Minibinder design against a Nocardia ESAT-6-like protein

Target, an ESAT-6-like protein from Nocardia: MVDYSRDFAFDIDELDQLISRSDGFIGFLADSLDGINNRIATIQQNWHGSAAVAQEDAYREWASGAAAVIDGLTQMYNAAVTARDAYSQAADTNLRMSGG

Starting binder: MSEEEKFKKVKKKVKKKFKNNPSLLKAVIKVFKAMFPLLKFLKKFADKNPGDKELKEYYEKLEDKFDDFMDNV

The predicted pose of the binder on its target:
Amino acid sequence: MVDYSRDFAFDIDELDQLISRSDGFIGFLADSLDGINNRIATIQQNWHGSAAVAQEDAYREWASGAAAVIDGLTQMYNAAVTARDAYSQAADTNLRMSGG
Amino acid sequence: MSEEEKFKKVKKKVKKKFKNNPSLLKAVIKVFKAMFPLLKFLKKFADKNPGDKELKEYYEKLEDKFDDFMDNV
Repeated sequence: MVDYSRDFAFDIDELDQLISRSDGFIGFLADSLDGINNRIATIQQNWHGSAAVAQEDAYREWASGAAAVIDGLTQMYNAAVTARDAYSQAADTNLRMSGG
Repeated sequence: MSEEEKFKKVKKKVKKKFKNNPSLLKAVIKVFKAMFPLLKFLKKFADKNPGDKELKEYYEKLEDKFDDFMDNV
């Protein structure tokens, strides 16, 4: 067993943890945004005229920001999966070549 | 407890942790850059609507979950 296998296993474990936490946070965020959207909709029923317009603009800014967070989380999840798969493929290739 | 200080701390941490994976580092920083303004907006909105206890609770839970996410990235 070589030092590279220990470092490689650490990277895989760290990536697996990141993938799991990202997936969990994406799910939590999606649920939270749905609840927040419902609260915003309820509050909008109480707003009239220029106040209702300002509220609608704020809601659009909120939705845009939430979409950016979800996009970033999705990119992070995919990058972590890609890195994990690359390490797994490199490990398999090394075993075949060294085992020979 | 400053949001700017939290961001600077996590930025240093992720730069060290993911220095060999620029795509992952870029995505992680994108999440934090987007999340802090989102939380700031939600706090301000909740403060303007103090009678809505559920809105305040959603903010507090989201902030707590994000803090946990930052600590464990």

All structures and binding outcomes here were predicted by computation, and none was measured.

1. The first candidate combined D52N and F69Y. Binder loop residue D52 had formed a salt bridge with target R39, and F69 in helix 3 had touched target R21, F25, L73 and M76. With both substitutions, predicted binding weakened sharply, and the starting design remained the current lead. No reliable complex emerged, so loss of the salt bridge was only a possible cause.

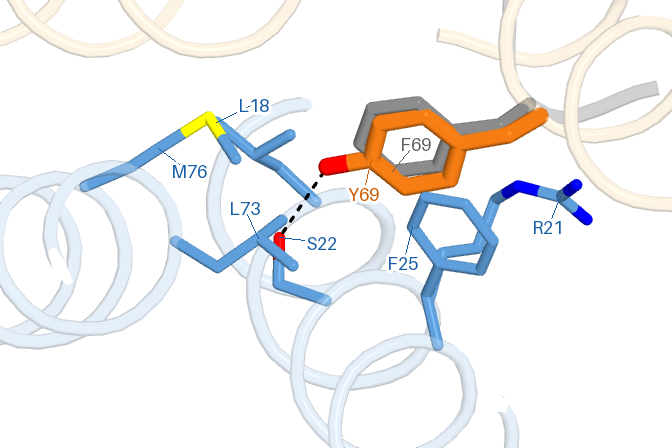
F69Y near target R21, S22 and F25, with the old side chain gray, the new one orange and target residues blue. Dashes in these pictures mark polar contacts in a single prediction; a bond that most other predictions lack is treated as absent in the text.

2. A27K and F41S changed binder helix 2, where A27 had touched target Q75 and M76, and F41 target A58 and W62. In predicted binding, this candidate surpassed the current lead and replaced it. K27 also reached target A79, while S41 lay against target E61. The longer lysine or the less bulky serine may have improved the fit.

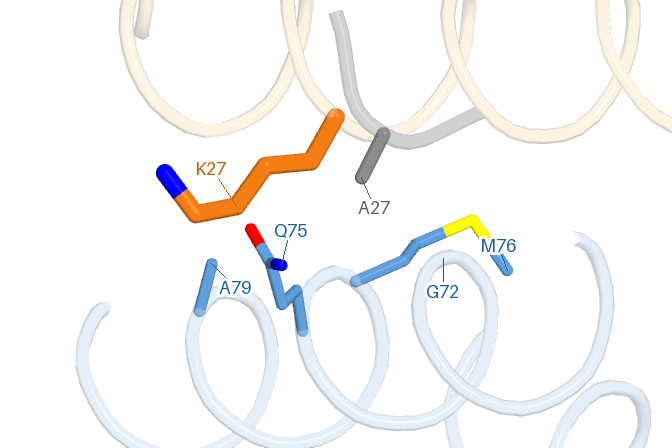
A27K beside target Q75, M76 and A79.

3. L42F altered a helix 2 contact with target I36 and W62, and Y58F a helix 3 contact with target S32, G35 and I36. The predicted effect was a decrease in binding, and both were dropped. F42 kept its partners, while F58 traded target G35 for F28. Extra bulk at position 42 may have disturbed neighboring packing.

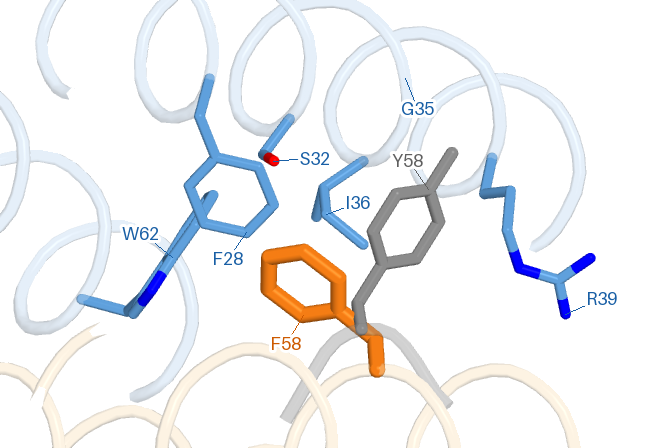
Y58F among target F28, S32, G35 and I36.

4. V28I and F45L in helix 2 came with F69Y and N72Q in helix 3. V28 had touched target M76; F45, target I40, A58 and Y59; F69, the patch around target F25; and N72, target R21. With these substitutions, modelled binding improved, and the candidate became the current lead. I28 added target L18, L45 added target W47 and W62, Y69 hydrogen-bonded to target S22, and Q72 kept the existing contacts. Fuller nonpolar packing and the new hydrogen bond plausibly helped. F69Y was evidently tolerable here, casting suspicion on D52N in the first candidate.

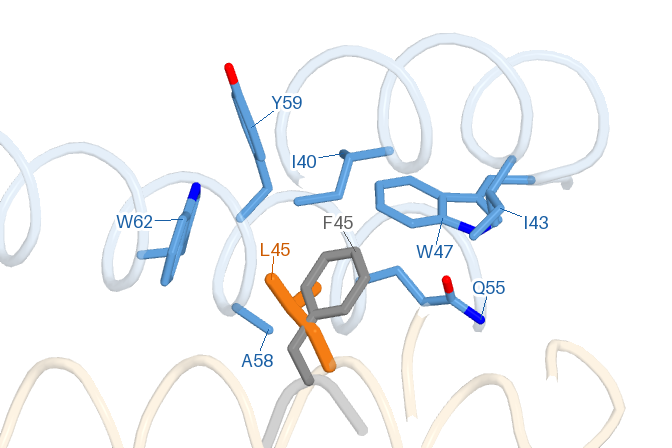
F45L among target I40, W47, Y59 and W62.

5. I28Q, V31P and L45W in helix 2 accompanied Y58F. I28 had touched target L18 and M76; V31, target G72, L73 and M76; L45, the aromatic cluster around target Y59; and Y58, target G35 and I36. As a binder, the candidate was predicted to be far inferior to the current lead. Q28 kept its neighbors, P31 lost target M76, W45 lost target W47 but hydrogen-bonded to Q55, and F58 reached target W62. Likely liabilities were proline within a helix, an amide among nonpolar groups and tryptophan's bulk.

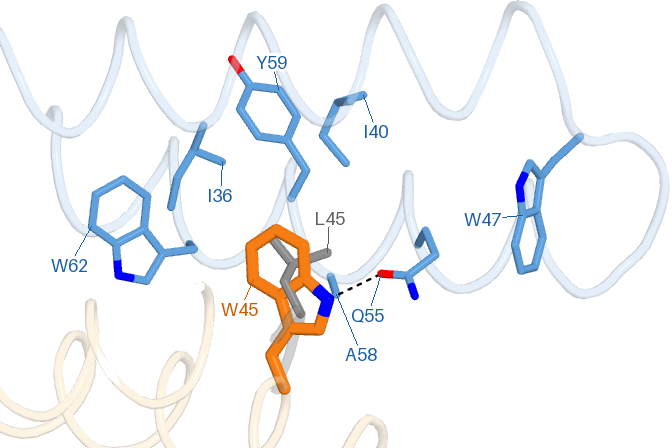
L45W among target W47, Q55, Y59 and W62.

6. K27H and L38E changed helix 2, where K27 had touched target Q75, M76 and A79, and L38 target W62, G65, A66 and V69. The computed change in binding was a large decrease, and neither was kept. H27 lost target A79, while E38 hydrogen-bonded to target W62 and the A66 backbone. Those bonds probably could not repay the cost of burying a charge.

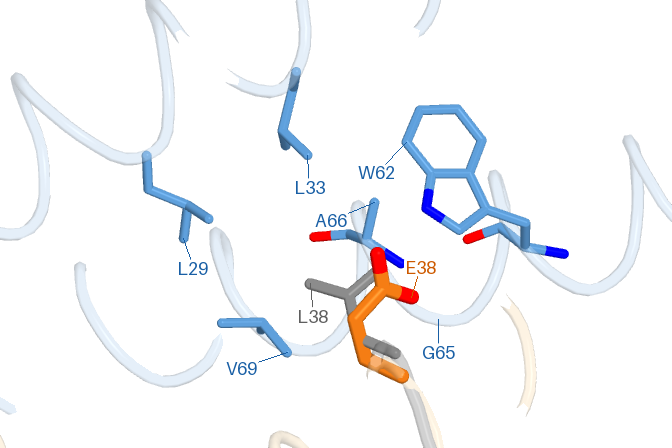
L38E facing target W62, G65, A66 and V69.

7. This candidate carried V31Y, L45E, Y58F and V73M. V31 had sat against target G72, L45 in the aromatic cluster, Y58 against target G35 and I36, and terminal V73 against target L18. With this set, predicted binding fell steeply, and the current lead stood. E45 only grazed target Q55 and A58, Y31 shifted toward target F25 and V69, F58 toward target F28, and M73 stayed on target L18. Losing the nonpolar packing at position 45 was a plausible cause, though not isolated.

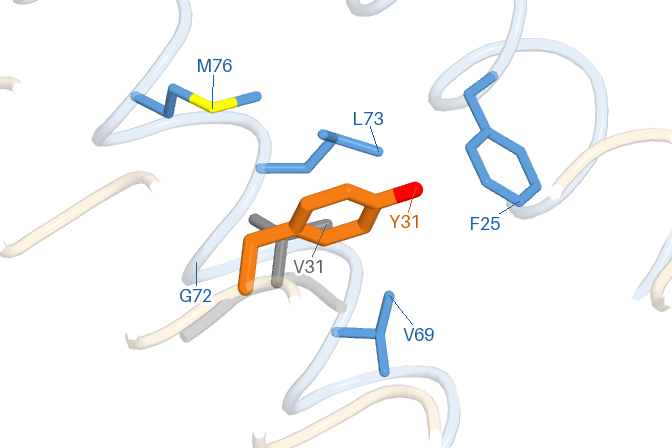
V31Y among target F25, V69, G72 and L73.

8. L24Q and L38Y replaced helix 2 leucines, the first touching target L18, A79 and A80, the second the target surface from W62 to V69. Expected binding was on par with the current lead, which was retained. Both new residues preserved those contacts and added hydrogen bonds, Q24 to the target backbone at M76 and A80, and Y38 to target W62. Uncharged polar groups seemed acceptable where packing survived.

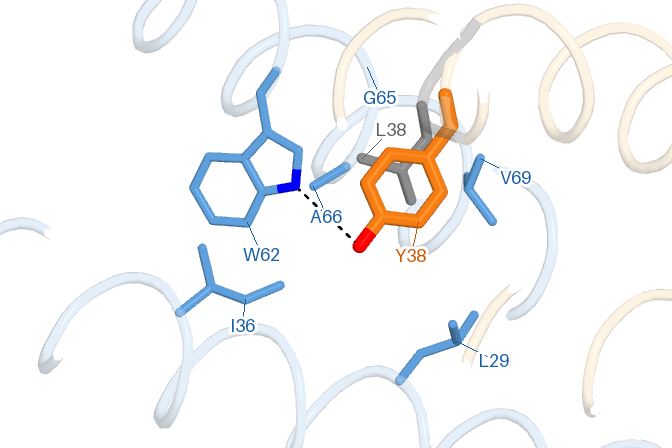
L38Y facing target W62, G65, A66 and V69.

9. L24F and S41Y put aromatic rings on helix 2, where L24 had touched target L18, A79 and A80, and S41 target E61 and W62. The prediction was a large decrease in binding, and both were discarded. F24 added target M76, Y41 lost target E61, and binder K17 lost its salt bridge to target E14. Either ring may have been too large for close seating.

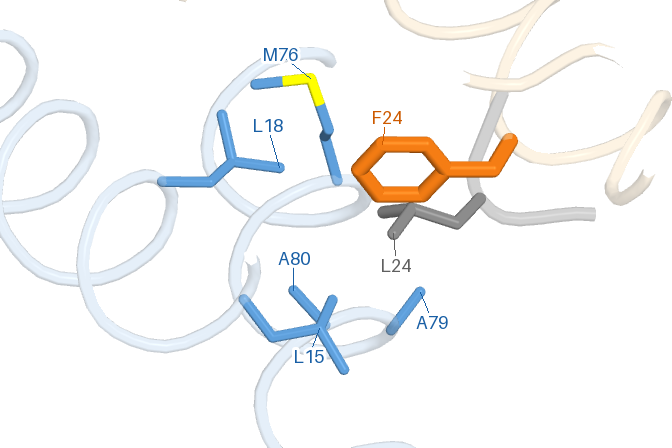
L24F among target L18, M76, A79 and A80.

10. L62Y was paired with V73M. L62 in helix 3 had only brushed target F28 and L29, and V73 had touched target L18. With the pair, modelled binding weakened, leaving the current lead in place. Y62 lay against target F28, L29, S32 and I36, and M73 kept target L18. Losses elsewhere, including binder L45 against target W47, may have outweighed the added packing.

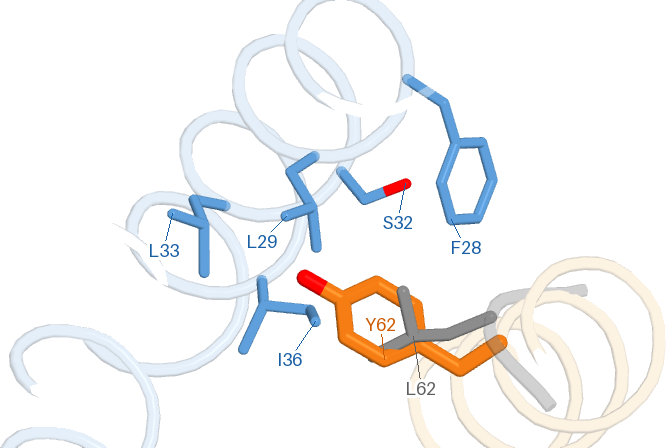
L62Y beside target F28, L29, S32 and I36.

11. Y58F and Y69K replaced helix 3 tyrosines. Y58 had touched target G35 and I36, and Y69 target R21, S22 and F25. For binding the target, the candidate was predicted to be much poorer than the current lead. F58 retained only target G35, and K69 only target F25. Lysine probably cost ring packing and the hydrogen bond while bringing positive charge near target R21.

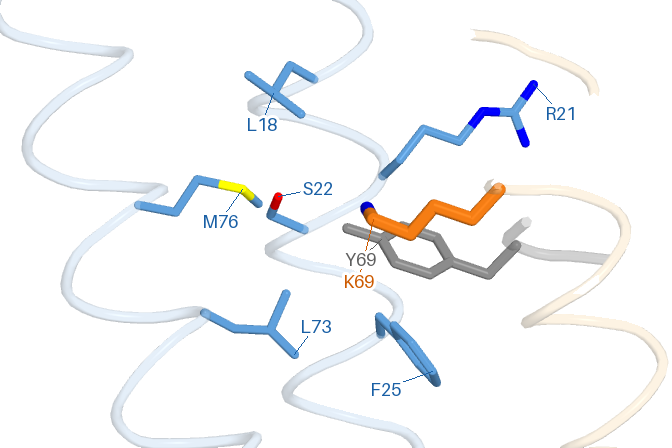
Y69K near target R21, S22 and F25.

12. Y69L changed the same tyrosine, and Q72E its helix 3 neighbor, which had touched target R21. The predicted result was decreased binding, and neither was carried forward. L69 touched only target F25, while E72 gained a salt bridge to target R21. That bridge apparently could not make up for the tyrosine's contacts.

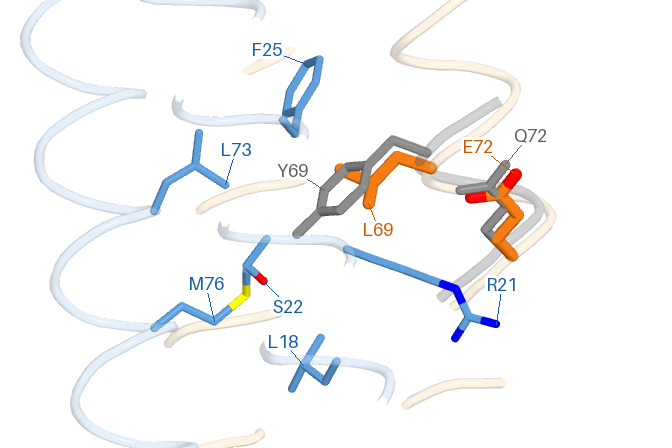
Y69L and Q72E near target R21, S22 and F25.

13. D52E lengthened the loop residue paired with target R39, and L62P replaced the light helix 3 contact with target F28 and L29. With both, computed binding weakened greatly, and the current lead stayed. The binder could not be placed reliably, so contacts offered no explanation. Proline may have disrupted the helix, or the loop may have needed aspartate's shorter reach.

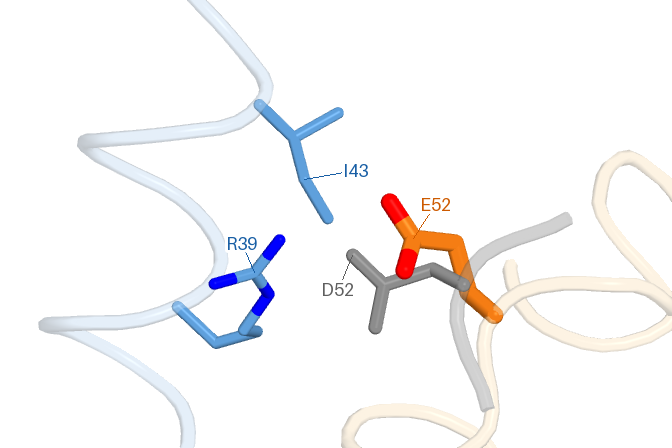
D52E near target R39 and I43, with the variant laid onto the earlier design's pose.

14. K48L and K61R replaced lysines. K48 in helix 2 had touched target A54, Q55 and A58, and K61 in helix 3 had grazed target F28. The candidate was predicted to bind better than the current lead and took its place. L48 kept target A54 and Q55, including a backbone hydrogen bond to Q55, and R61 remained marginal. Binder L62 and F66 gained packing against target L29 and F25, respectively. Leucine may have suited the alanine's surface, but the contacts did not clearly explain the gain.

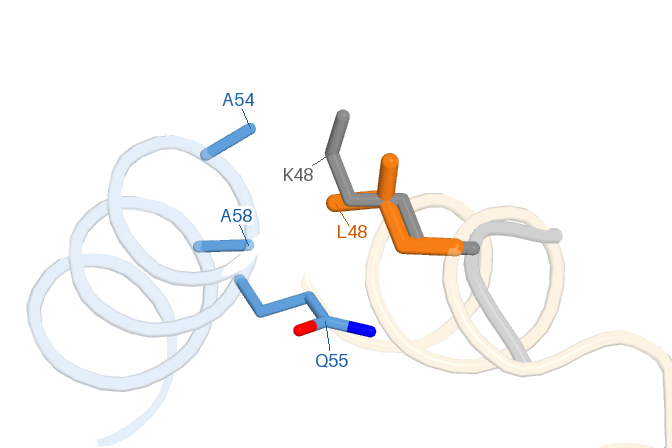
K48L beside target A54, Q55 and A58.

15. M35L changed a helix 2 contact with target F25 and V69, and Y58F the contact with target G35 and I36. Essentially no change in binding was predicted, and neither was adopted. Both residues kept their partners. The hydroxyl at position 58 thus looked dispensable, suggesting that earlier losses involving Y58F owed more to its companions.

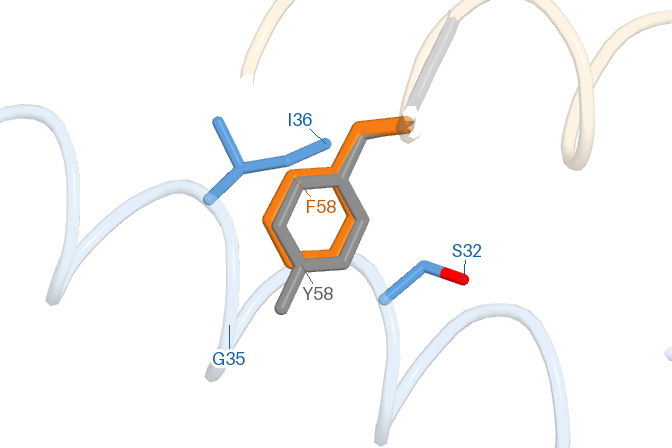
Y58F beside target S32, G35 and I36.

16. V31A shortened the helix 2 residue touching target G72, L73 and M76, and K65E reversed a helix 3 charge beside target F25 and F28. With these substitutions, predicted binding held steady, and the current lead was kept. A31 preserved valine's contacts, while E65 retained only target F28. A small side chain apparently sufficed at position 31.

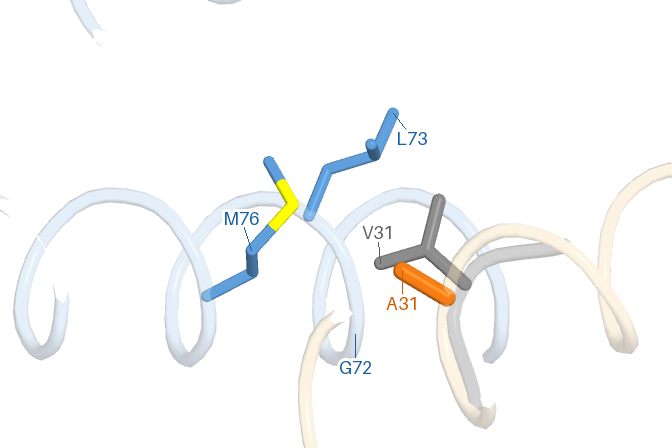
V31A facing target G72, L73 and M76.

The best design was candidate 14, carrying A27K, V28I, F41S, F45L, K48L, K61R, F69Y and N72Q. It was predicted to bind far better than the starting binder, with a confidently modelled interface.

Final binder: MSEEEKFKKVKKKVKKKFKNNPSLLKKIIKVFKAMFPLLKSLKKLADLNPGDKELKEYYERLEDKFDDYMDQV

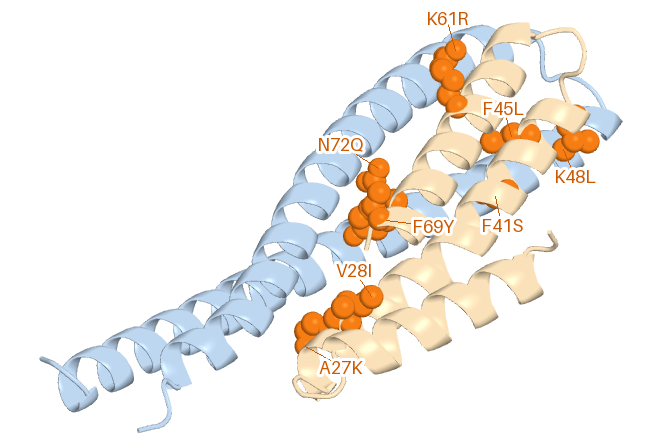
The final complex, with the target pale blue, the binder pale orange and side chains that differ from the start as orange spheres.

The predictions favored a largely aliphatic face on binder helix 2 (L24, I28, V31, M35, L38, L42 and L45), running from target L18 and M76 to the aromatic W47, Y59 and W62. Binder K27, a small S41 and L48 accompanied gains, although no substitution was tested alone. Elsewhere they favored aspartate at binder position 52 opposite target R39, an aromatic ring at 58 against target G35 and I36, and tyrosine at 69 to cover target F25 and hydrogen-bond to S22. Binder Q24, A31, L35, Y38 and E65 appeared tolerable. The predictions disfavored candidates with helical prolines, glutamate at 38 or 45, lysine or leucine at 69, or larger rings at 24, 31, 41, 42, 45 or 62, even when those residues made new contacts.